Side-chain replacements in a minibinder against a Lachnospiraceae SHOCT domain-containing protein

Target sequence: MRKDTMEALEKFQVRTFGNKKSIERVEGMLWDTEKVLFITPTNAVIHSVNTGKKEKLPGVAAVTNQRVIFSYKAAFTESTEMISLPEIRSVESTGNGLTGGTIRIHAMAKTLEILVTYKKETMQAIQNLIYKAIDDCRNAGNSSSGQRENNLEQIEKLHDFLKQGIITEEEFQAKKKQLLGL

Starting binder, 69 residues: QEPPSRRELAGARYYARSIRDDIREGFRKLREAGGKDARPALRELREDVRWGLRQLPKRFPNVVRAALQ

Predicted complex (target, then binder):
């Protein structure tokens, strides 16, 4: 189990018994640069806006620095719902001490309702974590620091190709301009 | 009161298998624990099993209710 996953589980006091393989399956779906911010085994309601269908499924819900994931697994079937952070239009938290807590995530094509333990501070922390992750994701898109670093590595590889004679100077300059957004 | 869907029932069965697998792992660790480590390992396993079984009525109320009838 990844260190970021264990830290997220500890932060929110999430127990993993009976769900360890399902959590590891979600970890296997992550990009190399992706970090787990919140993860819990739970039920979710998935509402397809296009069809009006609602489906309640058991699974694992995760919030990362790039997306929200809900992974369902059965013996012979599996499905995964994903909402990229920039596609989220709103996040709501509702509930009470009797019915439990719900985090409702609205996107264009679907709504994902995640069941959580009702504690005001915990629900607020999860909701705030999602809004901060959305804001960080959008600001990273406006800030080119991470993108420039990756593009600089690609430009260095292009320059090596030029030195090796694999591409021409004109091809190098054209691709370099494209990677720099010029 | 709605009956469980086919996929909810399949997911509940998968969760039960996952509990069984984690119990087997817990007993394997307990068998490998020795001396002063055995009692804490047993206590941890007992608490995990109790917690895991309490999740069944919370996550699968329709499945548990049907099984009790």
């Amino acid at each position: 189990m990844r260190k970021d996953t264990m830290e997220a589980l500890e932060k929110f006091q999430v127990r993993t018994f009976g769900n360890k393989k399902s959590i590891e399956r979600v970890e296997g779906m992550l990009w190399d640069t992706e970090k787990v911010l919140f993860i819990t085994p739970t039920n979710a309601v998935i509402h397809s806006v296009n069809t009006g269908k609602k489906e309640k499924l058991p699974g694992v819900a995760a919030v990362t620095n790039q997306r929200v994931i809900f992974s369902y697994k059965a013996a012979f079937t599996e499905s995964t719902e994903m909402i990229s952070l920039p596609e989220i239009r709103s996040v709501e938290s509702t509930g009470n001490g009797l019915t439990g807590g719900t985090i409702r995530i609205h996107a264009m094509a679907k709504t994902l309702e995640i069941l959580v333990t009702y504690k005001k501070e915990t629900m607020q922390a999860i909701q705030n974590l999602i809004y901060k992750a959305i804001d960080d994701c959008r600001n990273a898109g406006n800030s080119s620091s991470g993108q420039r670093e990756n593009n600089l590595e690609q430009i260095e590889k292009l320059h090596d190709f030029l030195k090796q004679g694999i591409i021409t100077e004109e091809e190098f300059q054209a691709k370099k301009k494209q990677l720099l957004g010029l | 009161q709605e009956p469980p869907s086919r996929r909810e029932l399949a997911g509940a069965r998968y969760y039960a298998r996952s509990i069984r697998d984690d119990i087997r792992e817990g007993f394997r660790k307990l068998r490998e624990a020795g001396g002063k480590d055995a009692r804490p390992a047993l206590r941890e396993l007992r608490e995990d099993v109790r917690w895991g079984l309490r999740q069944l009525p919370k996550r699968f109320p329709n499945v548990v209710r049907a099984a009790l009838q």

The site on this SHOCT domain-containing protein includes a loop carrying R15, F17, G18 and N19, with R25 on a nearby helix. It continues across strands bearing P41 to N43, E55 to V60 and S71 to K73, and reaches A74 in another loop. The binder meets it mainly with its first two helices. All structures and binding outcomes here come from computation, and none from experiment.

Mutant 1. D22P, I23A and D48N are made in the starting binder. In helix 1, D22 lies against target F17 and G18 and hydrogen-bonds to the G18 backbone, while I23 rests on F17. D48, in helix 2, also touches F17 and forms a salt bridge with target R15. The mutant scores far below the start and has no reliable placement on the target. Proline may disrupt the helix, alanine offers less nonpolar surface and asparagine lacks the charge, but their effects cannot be separated.

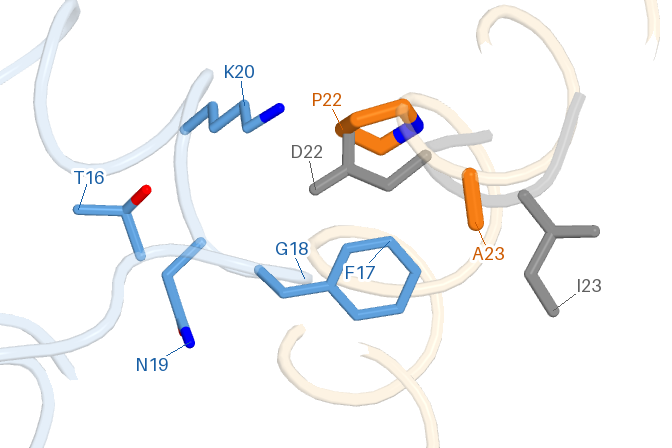
D22P and I23A near target F17 and G18, with old side chains gray, new ones orange and target residues blue. Here and below, any dashes link polar atoms that lie close in one sampled model; the text follows the consensus of the predictions, so the two can differ.

Mutant 2. Y14F comes with R59H. Y14, in helix 1, hydrogen-bonds to target R25 and lies on K73 and A74. R59, in helix 2, hydrogen-bonds to target N19, N43 and the backbones of T42 and G59. The pair scores far below the start, and its docking is uncertain. Phenylalanine lacks the hydroxyl and histidine lacks arginine's reach, so either could be responsible.

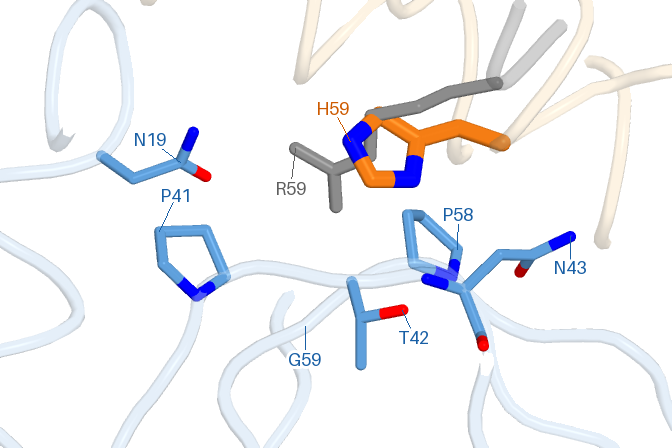
R59H beside target N19, T42, N43 and G59.

Mutant 3. L45T changes a helix 2 leucine that only grazes target F17. It scores above the start and becomes the best design so far. T45 makes no lasting target contact. Elsewhere, binder Y15 gains packing and a backbone hydrogen bond at target K73, and binder I19 settles on G18. Binder K29 is no longer close to the like-charged target K20, though binder F60 loses its packing on P58. The benefit seems indirect, perhaps from a small change in how the helices sit.

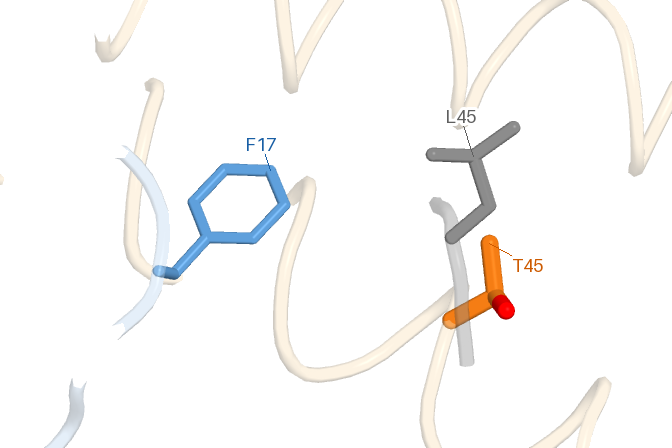
L45T with target F17.

Mutant 4. A10I and V49Y are added to the L45T design. A10, in helix 1, brushes target Y72 and A74, and V49, in helix 2, brushes F17. The result falls far below the best design so far, with no dependable binding mode. Both new side chains are larger, and one or both may not fit.

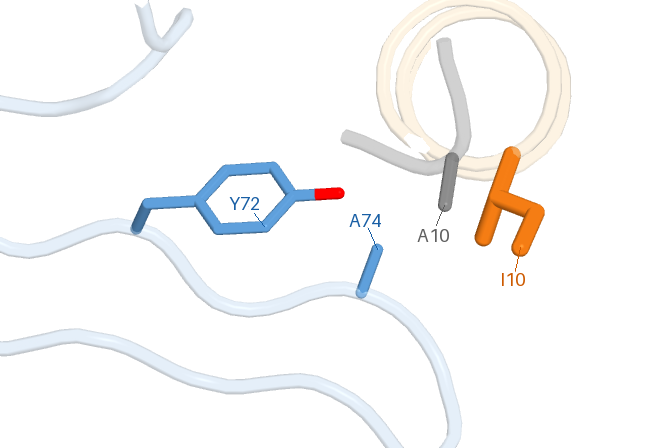
A10I next to target Y72 and A74.

Mutant 5. Y14H alone replaces the tyrosine that bonds to target R25 and covers K73 and A74. It scores below the best design so far. Histidine keeps the packing but loses the R25 bond, probably because it is too short. Binder Y15 also gives up target P58, G59 and its K73 backbone bond, while new contacts form with N19, F17 and, through binder F60, P58. The tyrosine at 14 may help hold its neighbor in place.

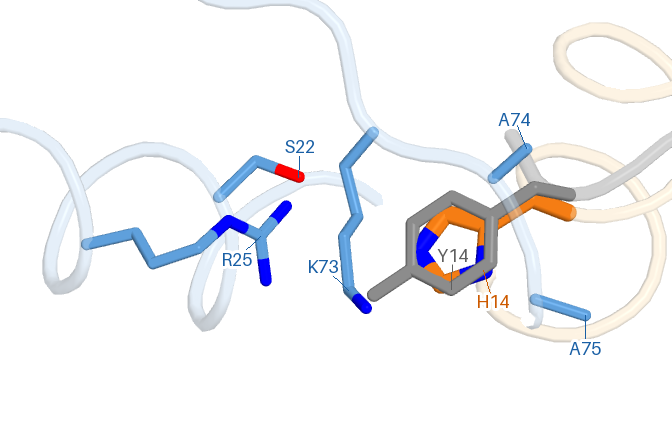
Y14H among target R25, K73 and A74.

Mutant 6. D22H changes the aspartate that sits on target F17 and G18 and bonds to the G18 backbone. This mutant scores far below the best design so far and cannot be placed with confidence. A compact carboxylate is well suited to accepting a backbone hydrogen bond, and a bulkier, mostly neutral ring probably cannot substitute so close to the loop.

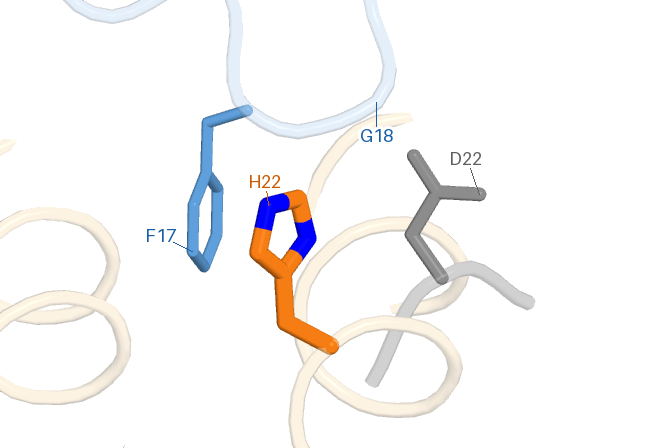
D22H at target F17 and G18.

Mutant 7. E2P, E47S and V49I come together. E2 is in the N-terminal loop, without a regular target partner. In helix 2, E47 lightly touches target R15 and V49 lightly touches F17. The combination scores above the L45T design, and all three replacements are carried forward. S47 hydrogen-bonds to target R15, I49 still just grazes F17, and P2 makes no steady contact. The new bond is a plausible cause, but no mutant isolates it.

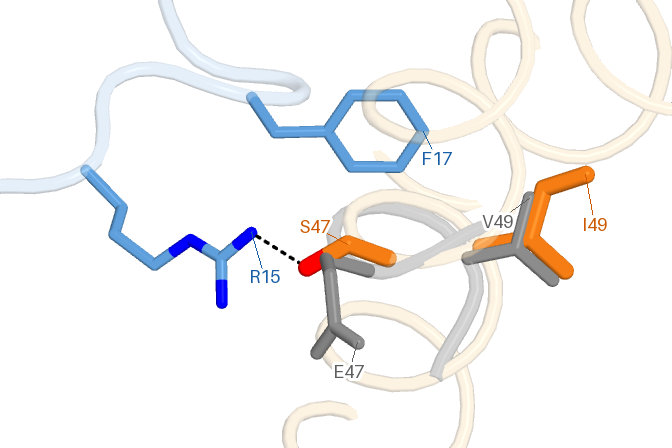
E47S and V49I facing target R15 and F17.

Mutant 8. Y14M is paired with R59D. Y14 bonds to target R25, while R59 now lies on P41 and T42 and bonds to N43 and the T42 and G59 backbones. The score is far below that of the best design so far, and no clear pose emerges. Methionine has neither ring nor hydroxyl, and aspartate cannot donate hydrogen bonds to backbone carbonyls as arginine can. Either loss could matter.

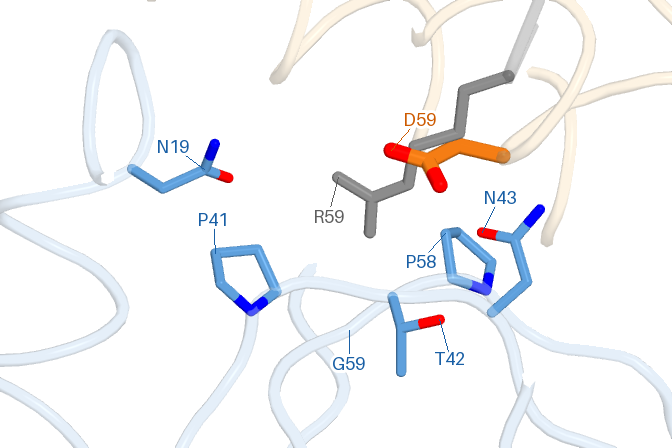
R59D near target P41, T42, N43 and G59.

Mutant 9. A10S, D22S and I23A all fall in helix 1. A10 skims target Y72 and A74, D22 bonds to the G18 backbone, and both D22 and I23 press on F17. The mutant lands far below the best design so far, with its position on the target unresolved. Shortening two side chains around F17 may loosen the hold on that loop, although A10S could contribute.

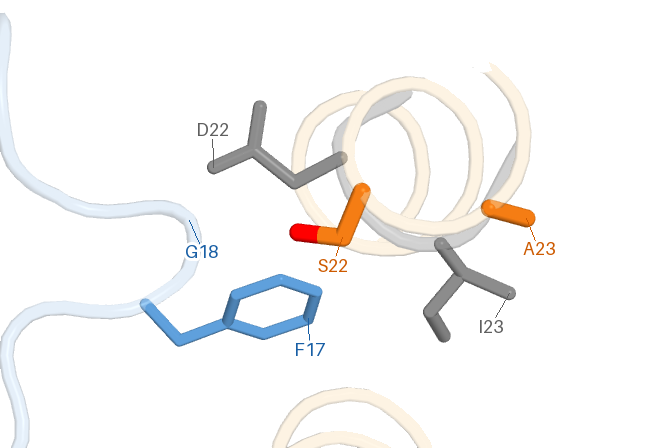
D22S and I23A by target F17 and G18.

Mutant 10. D22E lengthens the acid at target F17 and G18, and S47P replaces the serine bonded to target R15. Together they score far below the best design so far. E22 keeps the packing and the G18 backbone bond, whereas P47 loses its hydrogen bond and hardly reaches R15. Proline may also distort helix 2, which makes it the likelier cause, but the longer acid is not tested alone.

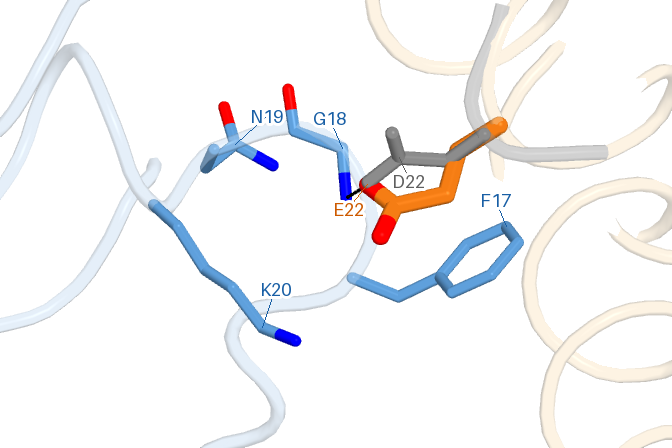
D22E alongside target F17 and G18.

Mutant 11. The replacements are E8D, Y14M and W51Y. E8, in helix 1, lies against target K56, and Y14 contacts R25, K73 and A74. W51, in helix 2, covers target R15 and F17. This set scores far below the best design so far and yields no trustworthy pose. A shorter acid, a missing phenol and a smaller aromatic surface could each weaken predicted binding.

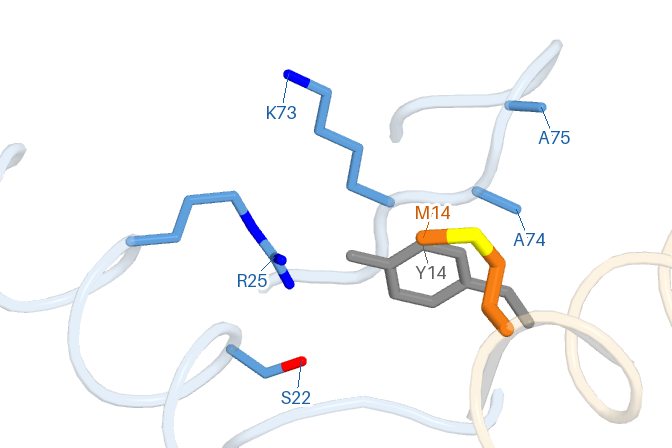
Y14M with target R25, K73 and A74.

Mutant 12. E8W and G11I in helix 1 accompany D48L in helix 2. E8 touches target K56, and G11 sits just off P58, Y72, K73 and A74. D48 pairs with target R15 and touches F17. The mutant scores far below the best design so far, without a convincing docked structure. Isoleucine may crowd the space that glycine leaves, and two acids facing basic target residues are lost, so the cause remains open.

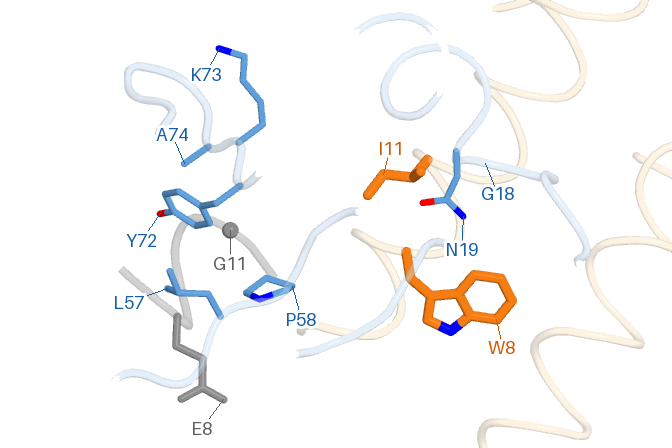
G11I and E8W near target L57, P58, Y72, K73 and A74.

Mutant 13. R20A in helix 1 and A66E in helix 3 change residues with no persistent target contact. The pair scores above the best design so far and is kept. Neither new residue engages the target, but binder Y15 gains a hydrogen bond to the S71 backbone. Alanine favors helices, and both replacements make the binder less positive, which might suit a site with several basic residues. The contacts do not establish either explanation.

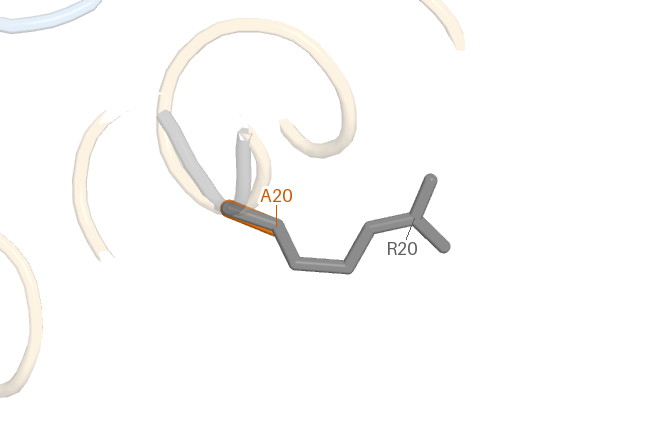
R20A, with no target residue close enough to be drawn.

Mutant 14. R59P replaces the arginine that rests on target P41 and T42 and bonds to T42, N43 and G59. It scores far below mutant 13. P59 has no stable target contact. Binder Y15 also loses P58, G59 and the S71 bond and now touches N19, while binder S18 meets G18. Proline has neither arginine's side-chain donors nor a backbone NH, so an anchor on the strands is probably lost.

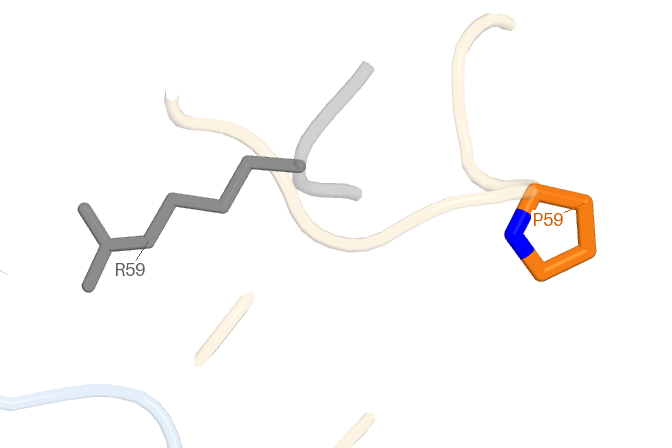
R59P, with no target residue near enough to show.

Mutant 15. I23R changes the isoleucine on target F17, and F60Y changes a loop residue that skirts target N43 and P58. They score far below the best design so far. The binder shifts on the target: R23 scarcely meets F17, Y60 lies on P58, and binder Y15 loses P58, G59 and the S71 bond. Arginine may be a poor partner for F17 here, or Y60 may compete with Y15 for P58.

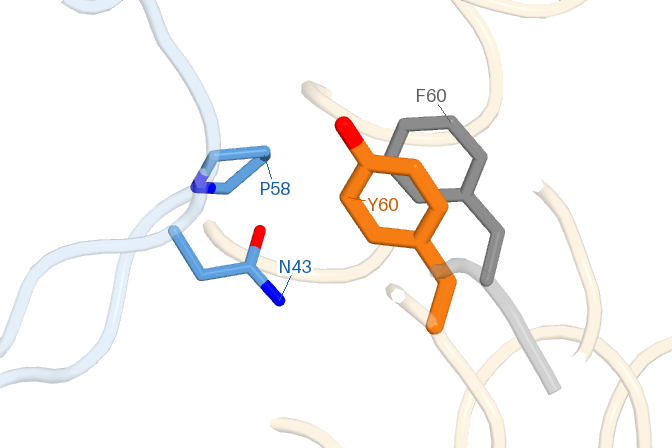
F60Y beside target N43 and P58.

Mutant 16. Y15R replaces the helix 1 tyrosine that packs against target P58, G59 and K73 and bonds to the S71 and K73 backbones. It scores far below the best design so far. The new arginine touches P58 and bonds to N43 and the T42 and G59 backbones, while binder R59 loses its T42 contacts and a bond to N43. The two arginines appear to compete for one site, and the tyrosine's bonds go unreplaced.

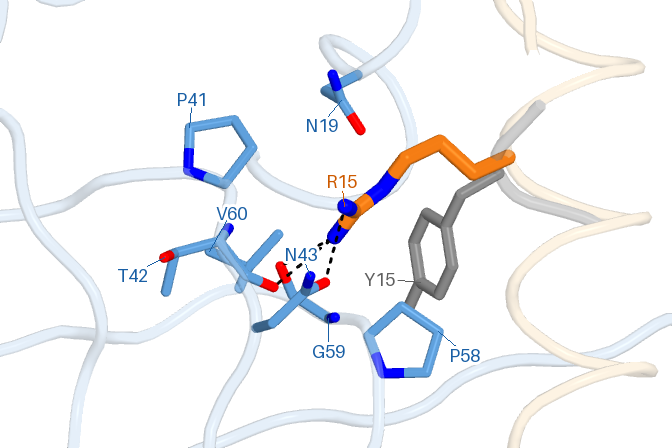
Y15R among target T42, N43, P58 and G59.

The best design overall is mutant 13, which carries E2P, R20A, L45T, E47S, V49I and A66E. It scores far above the start and has a confidently predicted interface.

Final sequence: QPPPSRRELAGARYYARSIADDIREGFRKLREAGGKDARPALRETRSDIRWGLRQLPKRFPNVVREALQ

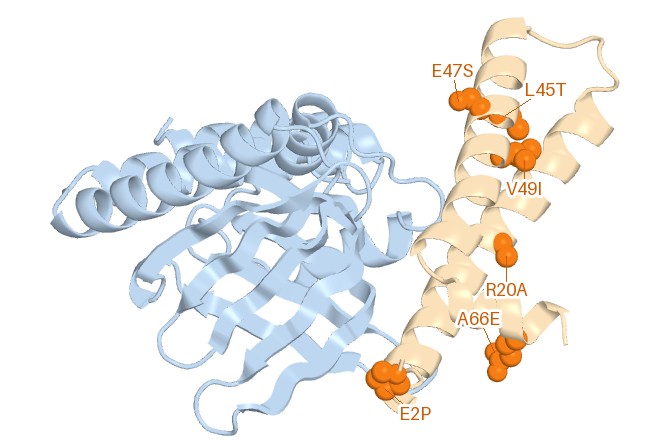
The final complex, with the target pale blue, the binder pale orange and side chains that differ from the start as orange spheres.

The predictions favor a binder that holds both the F17 loop and the neighboring strands. Single replacements support tyrosine at binder position 14 for target R25, tyrosine at 15 for P58 and the S71 and K73 backbones, an acid at 22 for the G18 backbone, and arginine at 59 for T42, N43 and G59. Evidence from combined replacements is weaker, but is consistent with nonpolar I23 and aromatic W51 on target F17, S47 and D48 at target R15, and E8 forming a salt bridge with K56. Binder R7 pairs with target E55 and contacts L57, Y72 and S79, but is never varied.

The predictions disfavor histidine at 14 or 22, arginine at 15 and proline at 59. Proline at 22 or 47 and bulk at 10 or 11 are also suspect, though tried only in combinations. The predicted gains come from keeping the central contacts and changing residues at the edge of the interface or away from it.